The target is a restriction endonuclease type IV Mrr domain-containing protein.

Target sequence: MSFTFRHSAGFGKRIEYYIIGLMLKEGLDCYVPLVDDDGIDCVIRQDNGHFIEVQIKARSNDVKMGDAALFAALEHEKRENYFFVFYSERLQKKWIMSSEEFLKECVTNKAGKNSGKRSIWFNGCKTDENGEKKEYPKDKFNKYLADDFSRFKNIN

Starting minibinder: DKQDEMHEDMVDYLKSDILSAKIYKAKGLEPEPASEYDEDLFDEEQLAVIRALKAEFEAIANS

Here is the predicted structure of the unmutated complex.
Amino acid sequence: MSFTFRHSAGFGKRIEYYIIGLMLKEGLDCYVPLVDDDGIDCVIRQDNGHFIEVQIKARSNDVKMGDAALFAALEHEKRENYFFVFYSERLQKKWIMSSEEFLKECVTNKAGKNSGKRSIWFNGCKTDENGEKKEYPKDKFNKYLADDFSRFKNIN
Amino acid sequence: DKQDEMHEDMVDYLKSDILSAKIYKAKGLEPEPASEYDEDLFDEEQLAVIRALKAEFEAIANS
């Protein structure tokens, strides 16, 4: 059921709770900020007592074909102890990246109102023998694919 | 480098749209819509290539 908020905002928050729920199921100590204005969807206390900040970005099953894991026009500058979780609902895939890894891998938008903002595109697309377009995770980002959140349990 | 890779990916995607449209037209079916993309991702030289491929798609879809 659609919420009374903007459709995109309602979807994003729902996925945030889903991802945080998965983190909780794995035994992570998660904390949600009361105010959502610093690019932090949750904070995780690690086994050594340090905290990391996590932002969750999601792409809906309903996005146009080809965009299953395109995350465009993000505002981000380097932050210590900070991670992204990128989730594709259609691909059922997650990528975990530190702030530094994201900045290394992202591209900068070149023109328009989003010039200077950062984008990353985790999926490719190709046509099969029947003419149907198929999305797939790009191999170059495979090291960031995550089946679980074990990376968040230990500091590096 | 990474920007060039993203442009190559978009080009490959548009080539997939074109191939899909050719196959659908050969079967007498309506092709799926071409992907939309944020032109802000690319510079004008890159966009010229993208726009040429989109025009090729449209010519096939409208044939």

All structures and binding effects described here are predicted by computation, and none is measured in a laboratory.

What happens when the binder takes the substitutions Ile23Arg and Leu41Ser? Ile23, in its first helix, rests against the target's Gly131, while Leu41, in a loop, grazes the target's Asn109, Lys110 and Ser119.

Prediction: This design comes out far behind the starting sequence, which remains the reference, the best design so far. No reliable binding arrangement emerges. Both substitutions replace a hydrophobic side chain with a polar one, and either could be responsible.

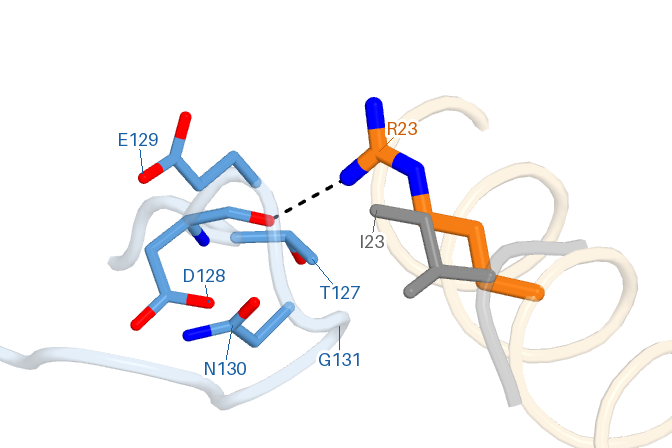
Ile23Arg near target residues Thr127 to Gly131, with the old side chain gray, the new one orange and the target blue. In every panel, a dashed line is a polar contact in that particular model; the discussion ignores those that don't recur across predictions.

How do Lys2Glu and Met6Phe fare? In the binder's helix, Lys2 lies against the target's Lys104 and Glu105, hydrogen bonding to the Lys104 backbone. Met6 covers the target's Val107, Ser119, Ile120 and Trp121.

Prediction: The pair comes out about level, so the reference stays. Glu2 only brushes the target, while Phe6 keeps the contacts with Val107, Ile120 and Trp121. That hydrophobic patch appears to have room for a ring.

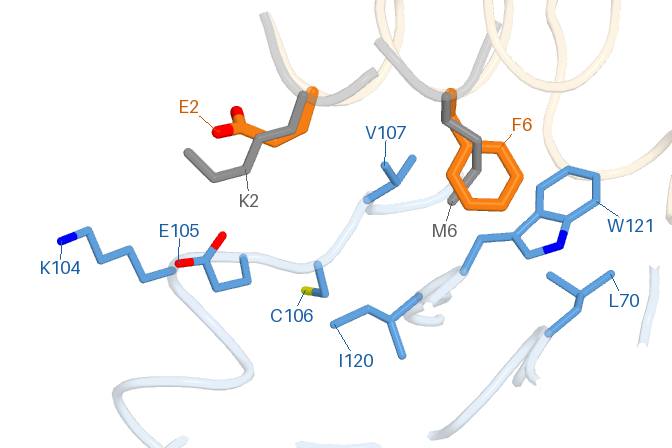
Met6Phe and Lys2Glu with target residues including Lys104, Glu105, Val107 and Trp121.

What about Met10Lys with Ser16Val, both in the same helix? Met10 touches the target's Trp121, and Ser16 hydrogen bonds through its backbone to the target's Thr127.

Prediction: The design comes out ahead and becomes the reference. Lys10 still lies against Trp121, as lysine's long carbon chain allows, and Val16 meets the target's Cys125, Lys126 and Lys133. The added nonpolar contact plausibly helps, though the two substitutions cannot be credited separately.

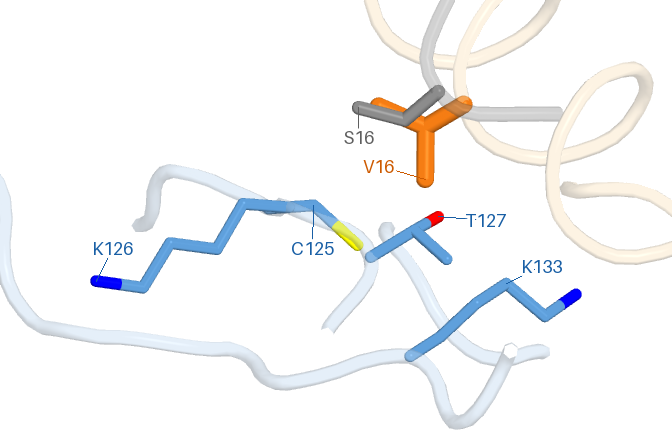
Ser16Val with the target's Cys125, Lys126, Thr127 and Lys133.

One helical turn along, what does Ser20Lys do? The binder's Ser20 hydrogen bonds to the backbone of the target's Gly131 and sits against its Lys133.

Prediction: Alone, it puts the design far behind, with no dependable placement on the target. Lysine probably cannot reproduce serine's short-range hydrogen bond, and it brings bulk and positive charge next to Lys133.

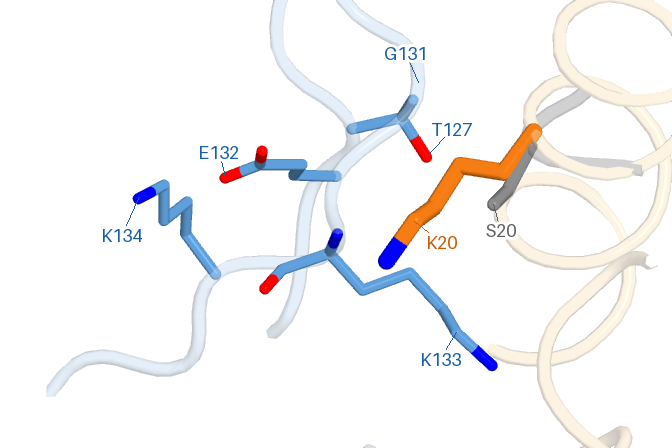
Ser20Lys overlaid on the reference pose, near the target's Gly131, Glu132 and Lys133.

How does the binder's loop respond to Leu41Val and Phe42Trp? In the reference, Leu41 touches the target's Ala72, and Phe42 has no consistent target contact.

Prediction: The design falls far behind, and the binder shifts position. Val41 now meets the target's Leu70, while Trp42 finds no steady partner. The binder's Met6 loses the target's Ser119 and Ile120, suggesting that reshaping the loop disturbs how the helix sits.

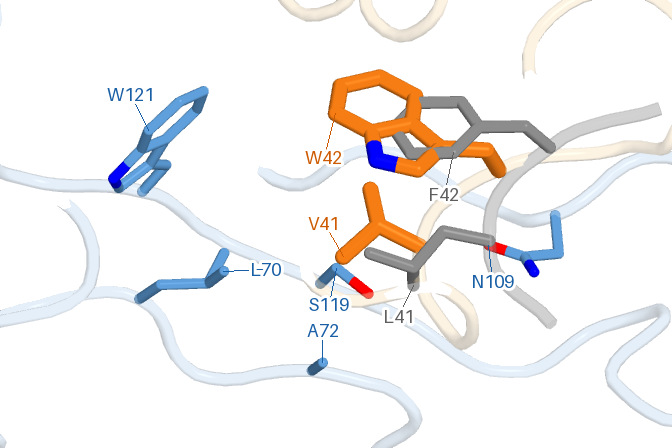
Leu41Val and Phe42Trp with target residues including Leu70, Ala72 and Trp121.

What follows from Tyr13Met? In the middle of the binder's helix, Tyr13 contacts the target's Trp121, Gly124 and Cys125 and hydrogen bonds to the backbone of its Asn123.

Prediction: This single substitution comes out ahead, and Met13 is carried forward. It nestles among the target's Gly66, Trp121 and Cys125, and the binder's Glu32 gains a salt bridge to the target's Lys133. A flexible hydrophobic chain may fit this site well enough to outweigh the lost hydrogen bond.

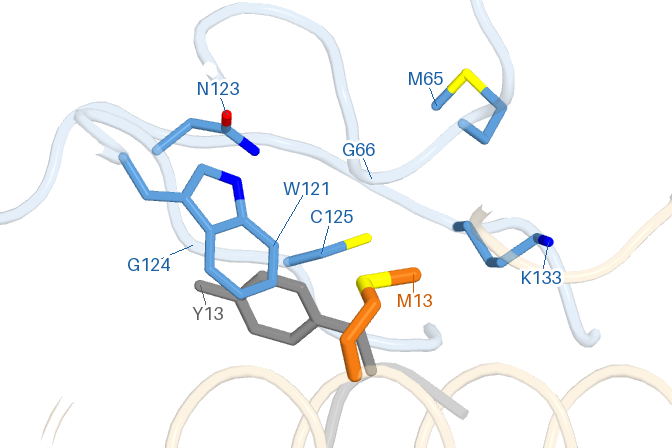
Tyr13Met with target residues including Gly66, Trp121, Asn123 and Cys125.

What is the effect of Glu32Met and Asp38Asn in the binder's loop? Glu32 lies against the target's Lys133 and forms that salt bridge, while Asp38 hydrogen bonds to the target's Asn114.

Prediction: The design lands far behind the reference, without a credible bound structure. Each substitution removes a negative charge facing a lysine-rich surface, which may weaken attraction, but this pair cannot show which matters.

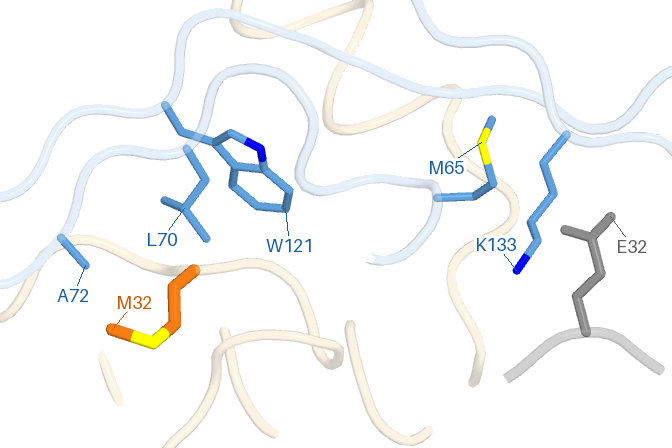
Glu32Met overlaid on the reference pose, with target residues including Met65 and Lys133.

Where do Leu19Val and Tyr24Arg lead? Late in the binder's helix, Leu19 rests on the target's Thr127 and Tyr24 on its Gly131.

Prediction: They come out far behind. Both new residues keep those partners, but hydrogen bonds disappear from the binder's Val16 to the target's Thr127 and from the binder's Lys27 to the target's Asn130. The helix may sit less snugly against this turn of the target.

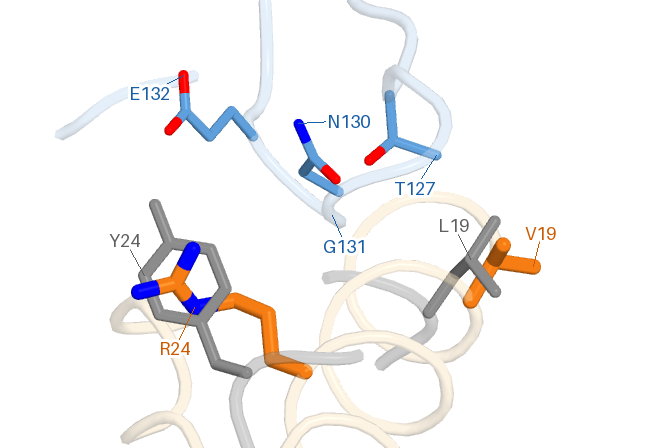
Tyr24Arg and Leu19Val with the target's Thr127, Asn130, Gly131 and Glu132.

Suppose Tyr24Glu is combined with Glu32Met? The binder's Tyr24 covers the target's Gly131, and its Glu32 pairs with the target's Lys133.

Prediction: The result is far behind, with no trustworthy pose. Losing an aromatic surface or losing a salt bridge could each account for it, although Glu32Met is now common to two such outcomes.

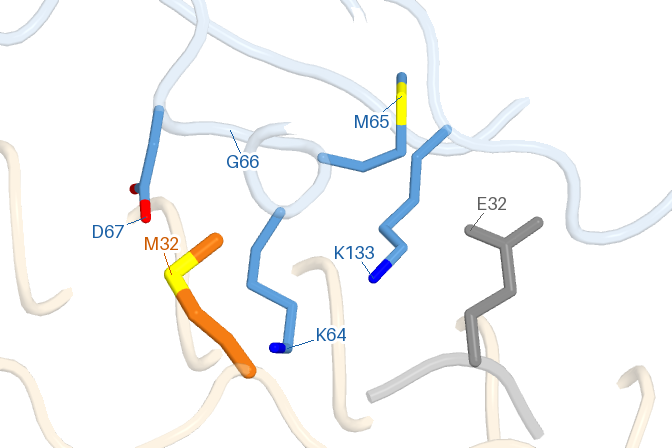
Glu32Met overlaid on the reference pose, beside target residues Lys64 to Asp67 and Lys133.

What does Glu32Met do by itself? Only the binder's acidic partner for the target's Lys133 in this loop changes.

Prediction: It too comes out far behind, and its placement is unresolved. Methionine has similar reach but no charge, so the salt bridge likely matters in this reference. Because this substitution suffices, the earlier pairs say little about Asp38Asn or Tyr24Glu.

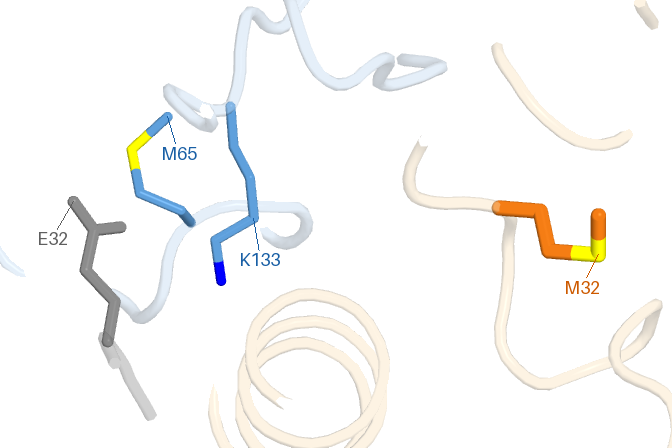
Glu32Met overlaid on the reference pose, with the target's Met65 and Lys133.

How about Glu5Val and Lys27Pro, at opposite ends of the binder's helix? Glu5 forms a salt bridge with the target's Lys140, and Lys27 hydrogen bonds to the backbone of its Asn130.

Prediction: Far behind is where this design ends up, with no convincing complex. Valine cannot pair with a charge, and proline both lacks lysine's amino group and tends to break helices. Either loss might be enough.

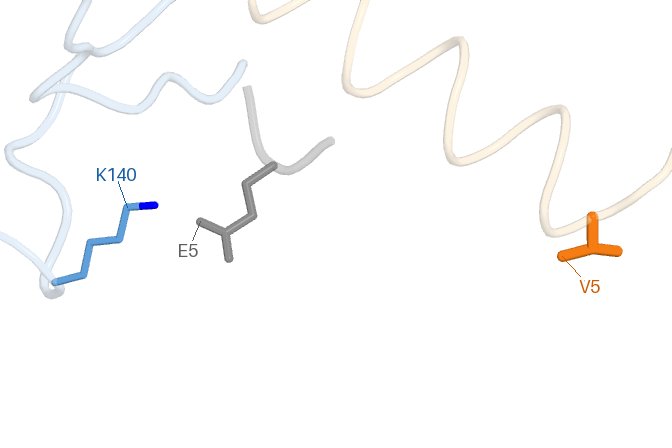
Glu5Val overlaid on the reference pose, beside the target's Lys140.

What comes of Asp17Gln and Tyr37Arg? Asp17, in the binder's helix, forms a salt bridge with the target's Lys133. Tyr37, in the loop, lies against the target's Leu70 and Trp121.

Prediction: The design comes out behind. Gln17 only skims the target's Met65 and Lys133, Arg37 approaches the target's positive Arg59, and the binder's Pro33 loses its backbone hydrogen bond to Lys133. Weaker charge pairing, lost aromatic contact and repulsion may all contribute.

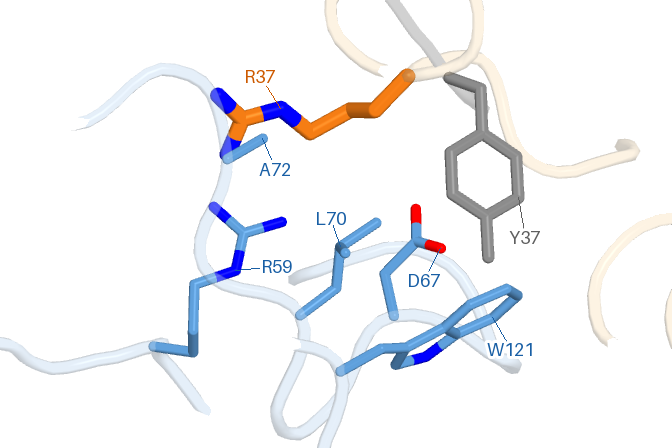
Tyr37Arg with target residues including Arg59, Leu70 and Trp121.

What if Met6Val accompanies Met13Tyr? The binder's Met6 spans the target's Val107, Ser119, Ile120 and Trp121, while Met13 contacts the target's Gly66, Trp121 and Cys125.

Prediction: The pair trails far behind and yields no reliable pose. Restoring tyrosine undoes an earlier gain, but tyrosine was compatible with a bound structure then. The short, branched Val6 may therefore add to the damage by underfilling its patch.

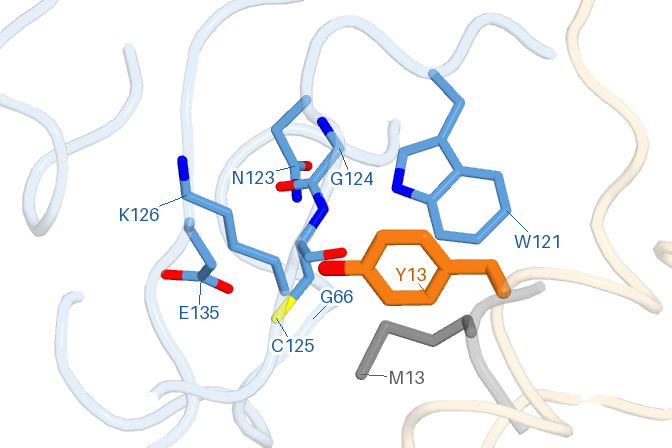
Met13Tyr overlaid on the reference pose, with target residues including Gly66, Trp121 and Cys125.

How do Lys2Glu and Asp9Arg work together in the binder's helix? Lys2 touches the target's Glu105, and Asp9 lies against the target's Trp121 while pairing with its Lys138.

Prediction: They come out far behind. Glu2 makes only glancing contacts. Arg9 hydrogen bonds to the backbone of the target's Asn123 but puts positive charge beside Lys138, and the binder's Met13 loses Trp121. Since Lys2Glu appeared in a level design earlier, the charge reversal at position 9 is the likelier cause.

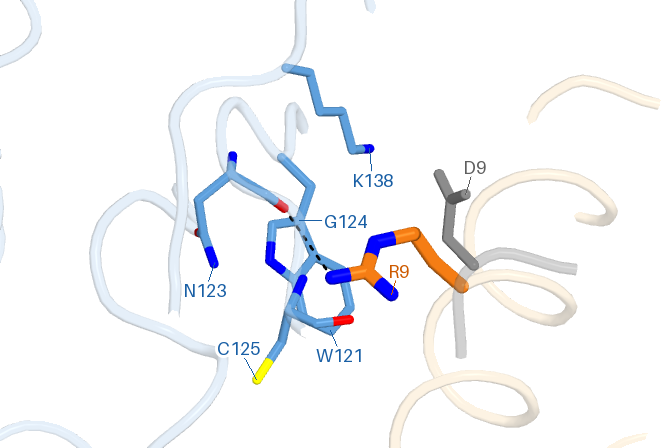
Asp9Arg with target residues including Trp121, Asn123 and Lys138.

What do Lys2Tyr and Ser35Tyr bring? The binder's Lys2 contacts the target's Glu105, and Ser35, in the loop, hydrogen bonds to the target's Asp67.

Prediction: This design also finishes far behind. Tyr2 meets the target's Val107, and Tyr35 keeps the Asp67 bond while reaching the target's Lys64, Gly66 and Trp121. Yet the binder's Gln3, Met6 and Pro33 each lose contact, so the rings may gain their places at their neighbors' expense.

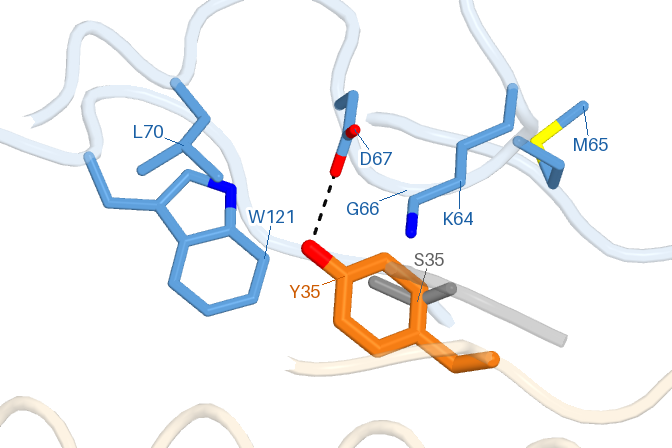
Ser35Tyr with target residues including Lys64, Gly66, Asp67 and Trp121.

What happens with Met6Tyr and Glu39Ala? The binder's Met6 covers the target's Val107, Ser119, Ile120 and Trp121, whereas Glu39, in the loop, has no lasting target contact.

Prediction: The design comes out ahead and is the new reference. Tyr6 lies against Val107 and Trp121, and Ala39 stays clear of the target. Salt bridges appear from the binder's Lys2 and Asp9 to the target's Glu105 and Lys140, respectively. The ring may seat the helix better, though an indirect effect of Ala39 is possible.

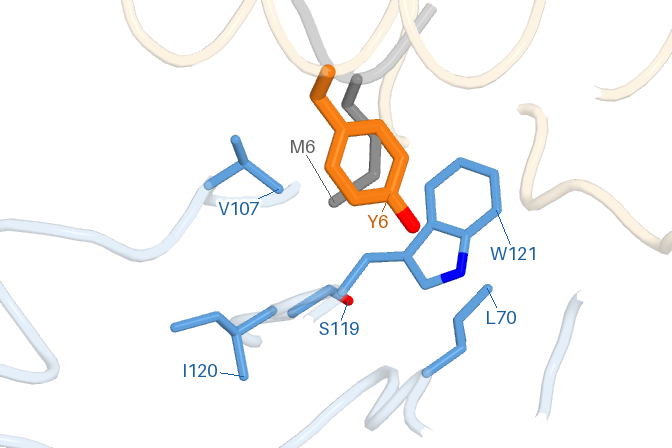
Met6Tyr with target residues including Val107, Ser119, Ile120 and Trp121.

How do Met13Ile and Ser35Asp fare? The binder's Met13 sits among the target's Gly66, Trp121 and Cys125, and Ser35 now only grazes the target's Asp67.

Prediction: They come out far behind, with no dependable bound arrangement. Branched isoleucine may fit poorly where methionine can bend, and Asp35 could repel Asp67. The two effects are not separated.

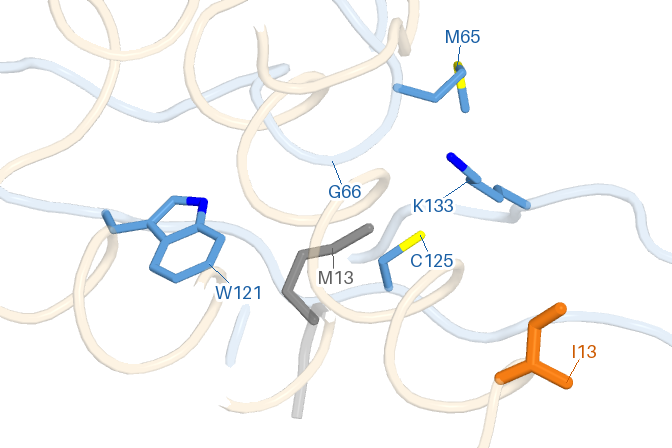
Met13Ile overlaid on the reference pose, with target residues including Gly66, Trp121 and Cys125.

The best design carries Met6Tyr, Met10Lys, Tyr13Met, Ser16Val and Glu39Ala. It comes out far ahead of the start in the prediction, and its interface is modelled with confidence.

Final sequence: DKQDEYHEDKVDMLKVDILSAKIYKAKGLEPEPASEYDADLFDEEQLAVIRALKAEFEAIANS

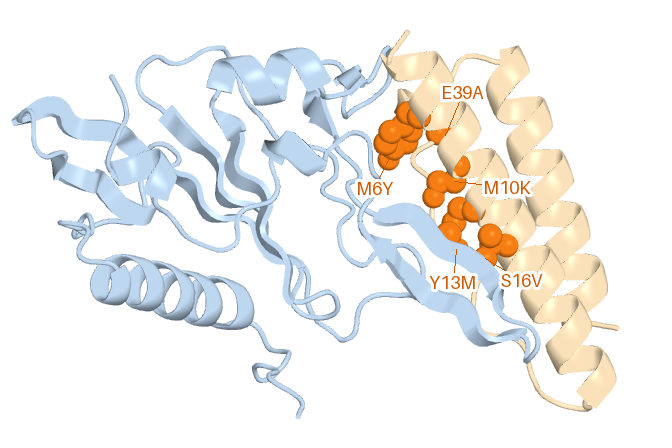
The final complex, with the target pale blue, the binder pale orange and the substituted side chains as orange spheres.

What, then, does this target want? The predictions favor a binder helix that surrounds the target's Trp121 with nonpolar surface: a large side chain such as tyrosine at position 6, lysine's carbon chain at 10 and flexible methionine at 13. Further along, Val16, Leu19, Ile23 and Tyr24 cover the target from Cys125 to Gly131, with small Ser20 hydrogen bonding among them. Only positions 13, 20 and 32 are tested alone, so the other preferences are less certain.

The predictions also favor acidic binder residues facing the target's lysines: Glu5 and Asp9 toward Lys140 and Lys138, Asp17 toward Lys133, and Glu36 toward Lys64. Glu32 is worth keeping, although its salt bridge is not evident in the final model. They argue against positive charge at binder positions 9, 20 and 37, proline in the helix, and bulky additions that win new contacts while dislodging existing ones.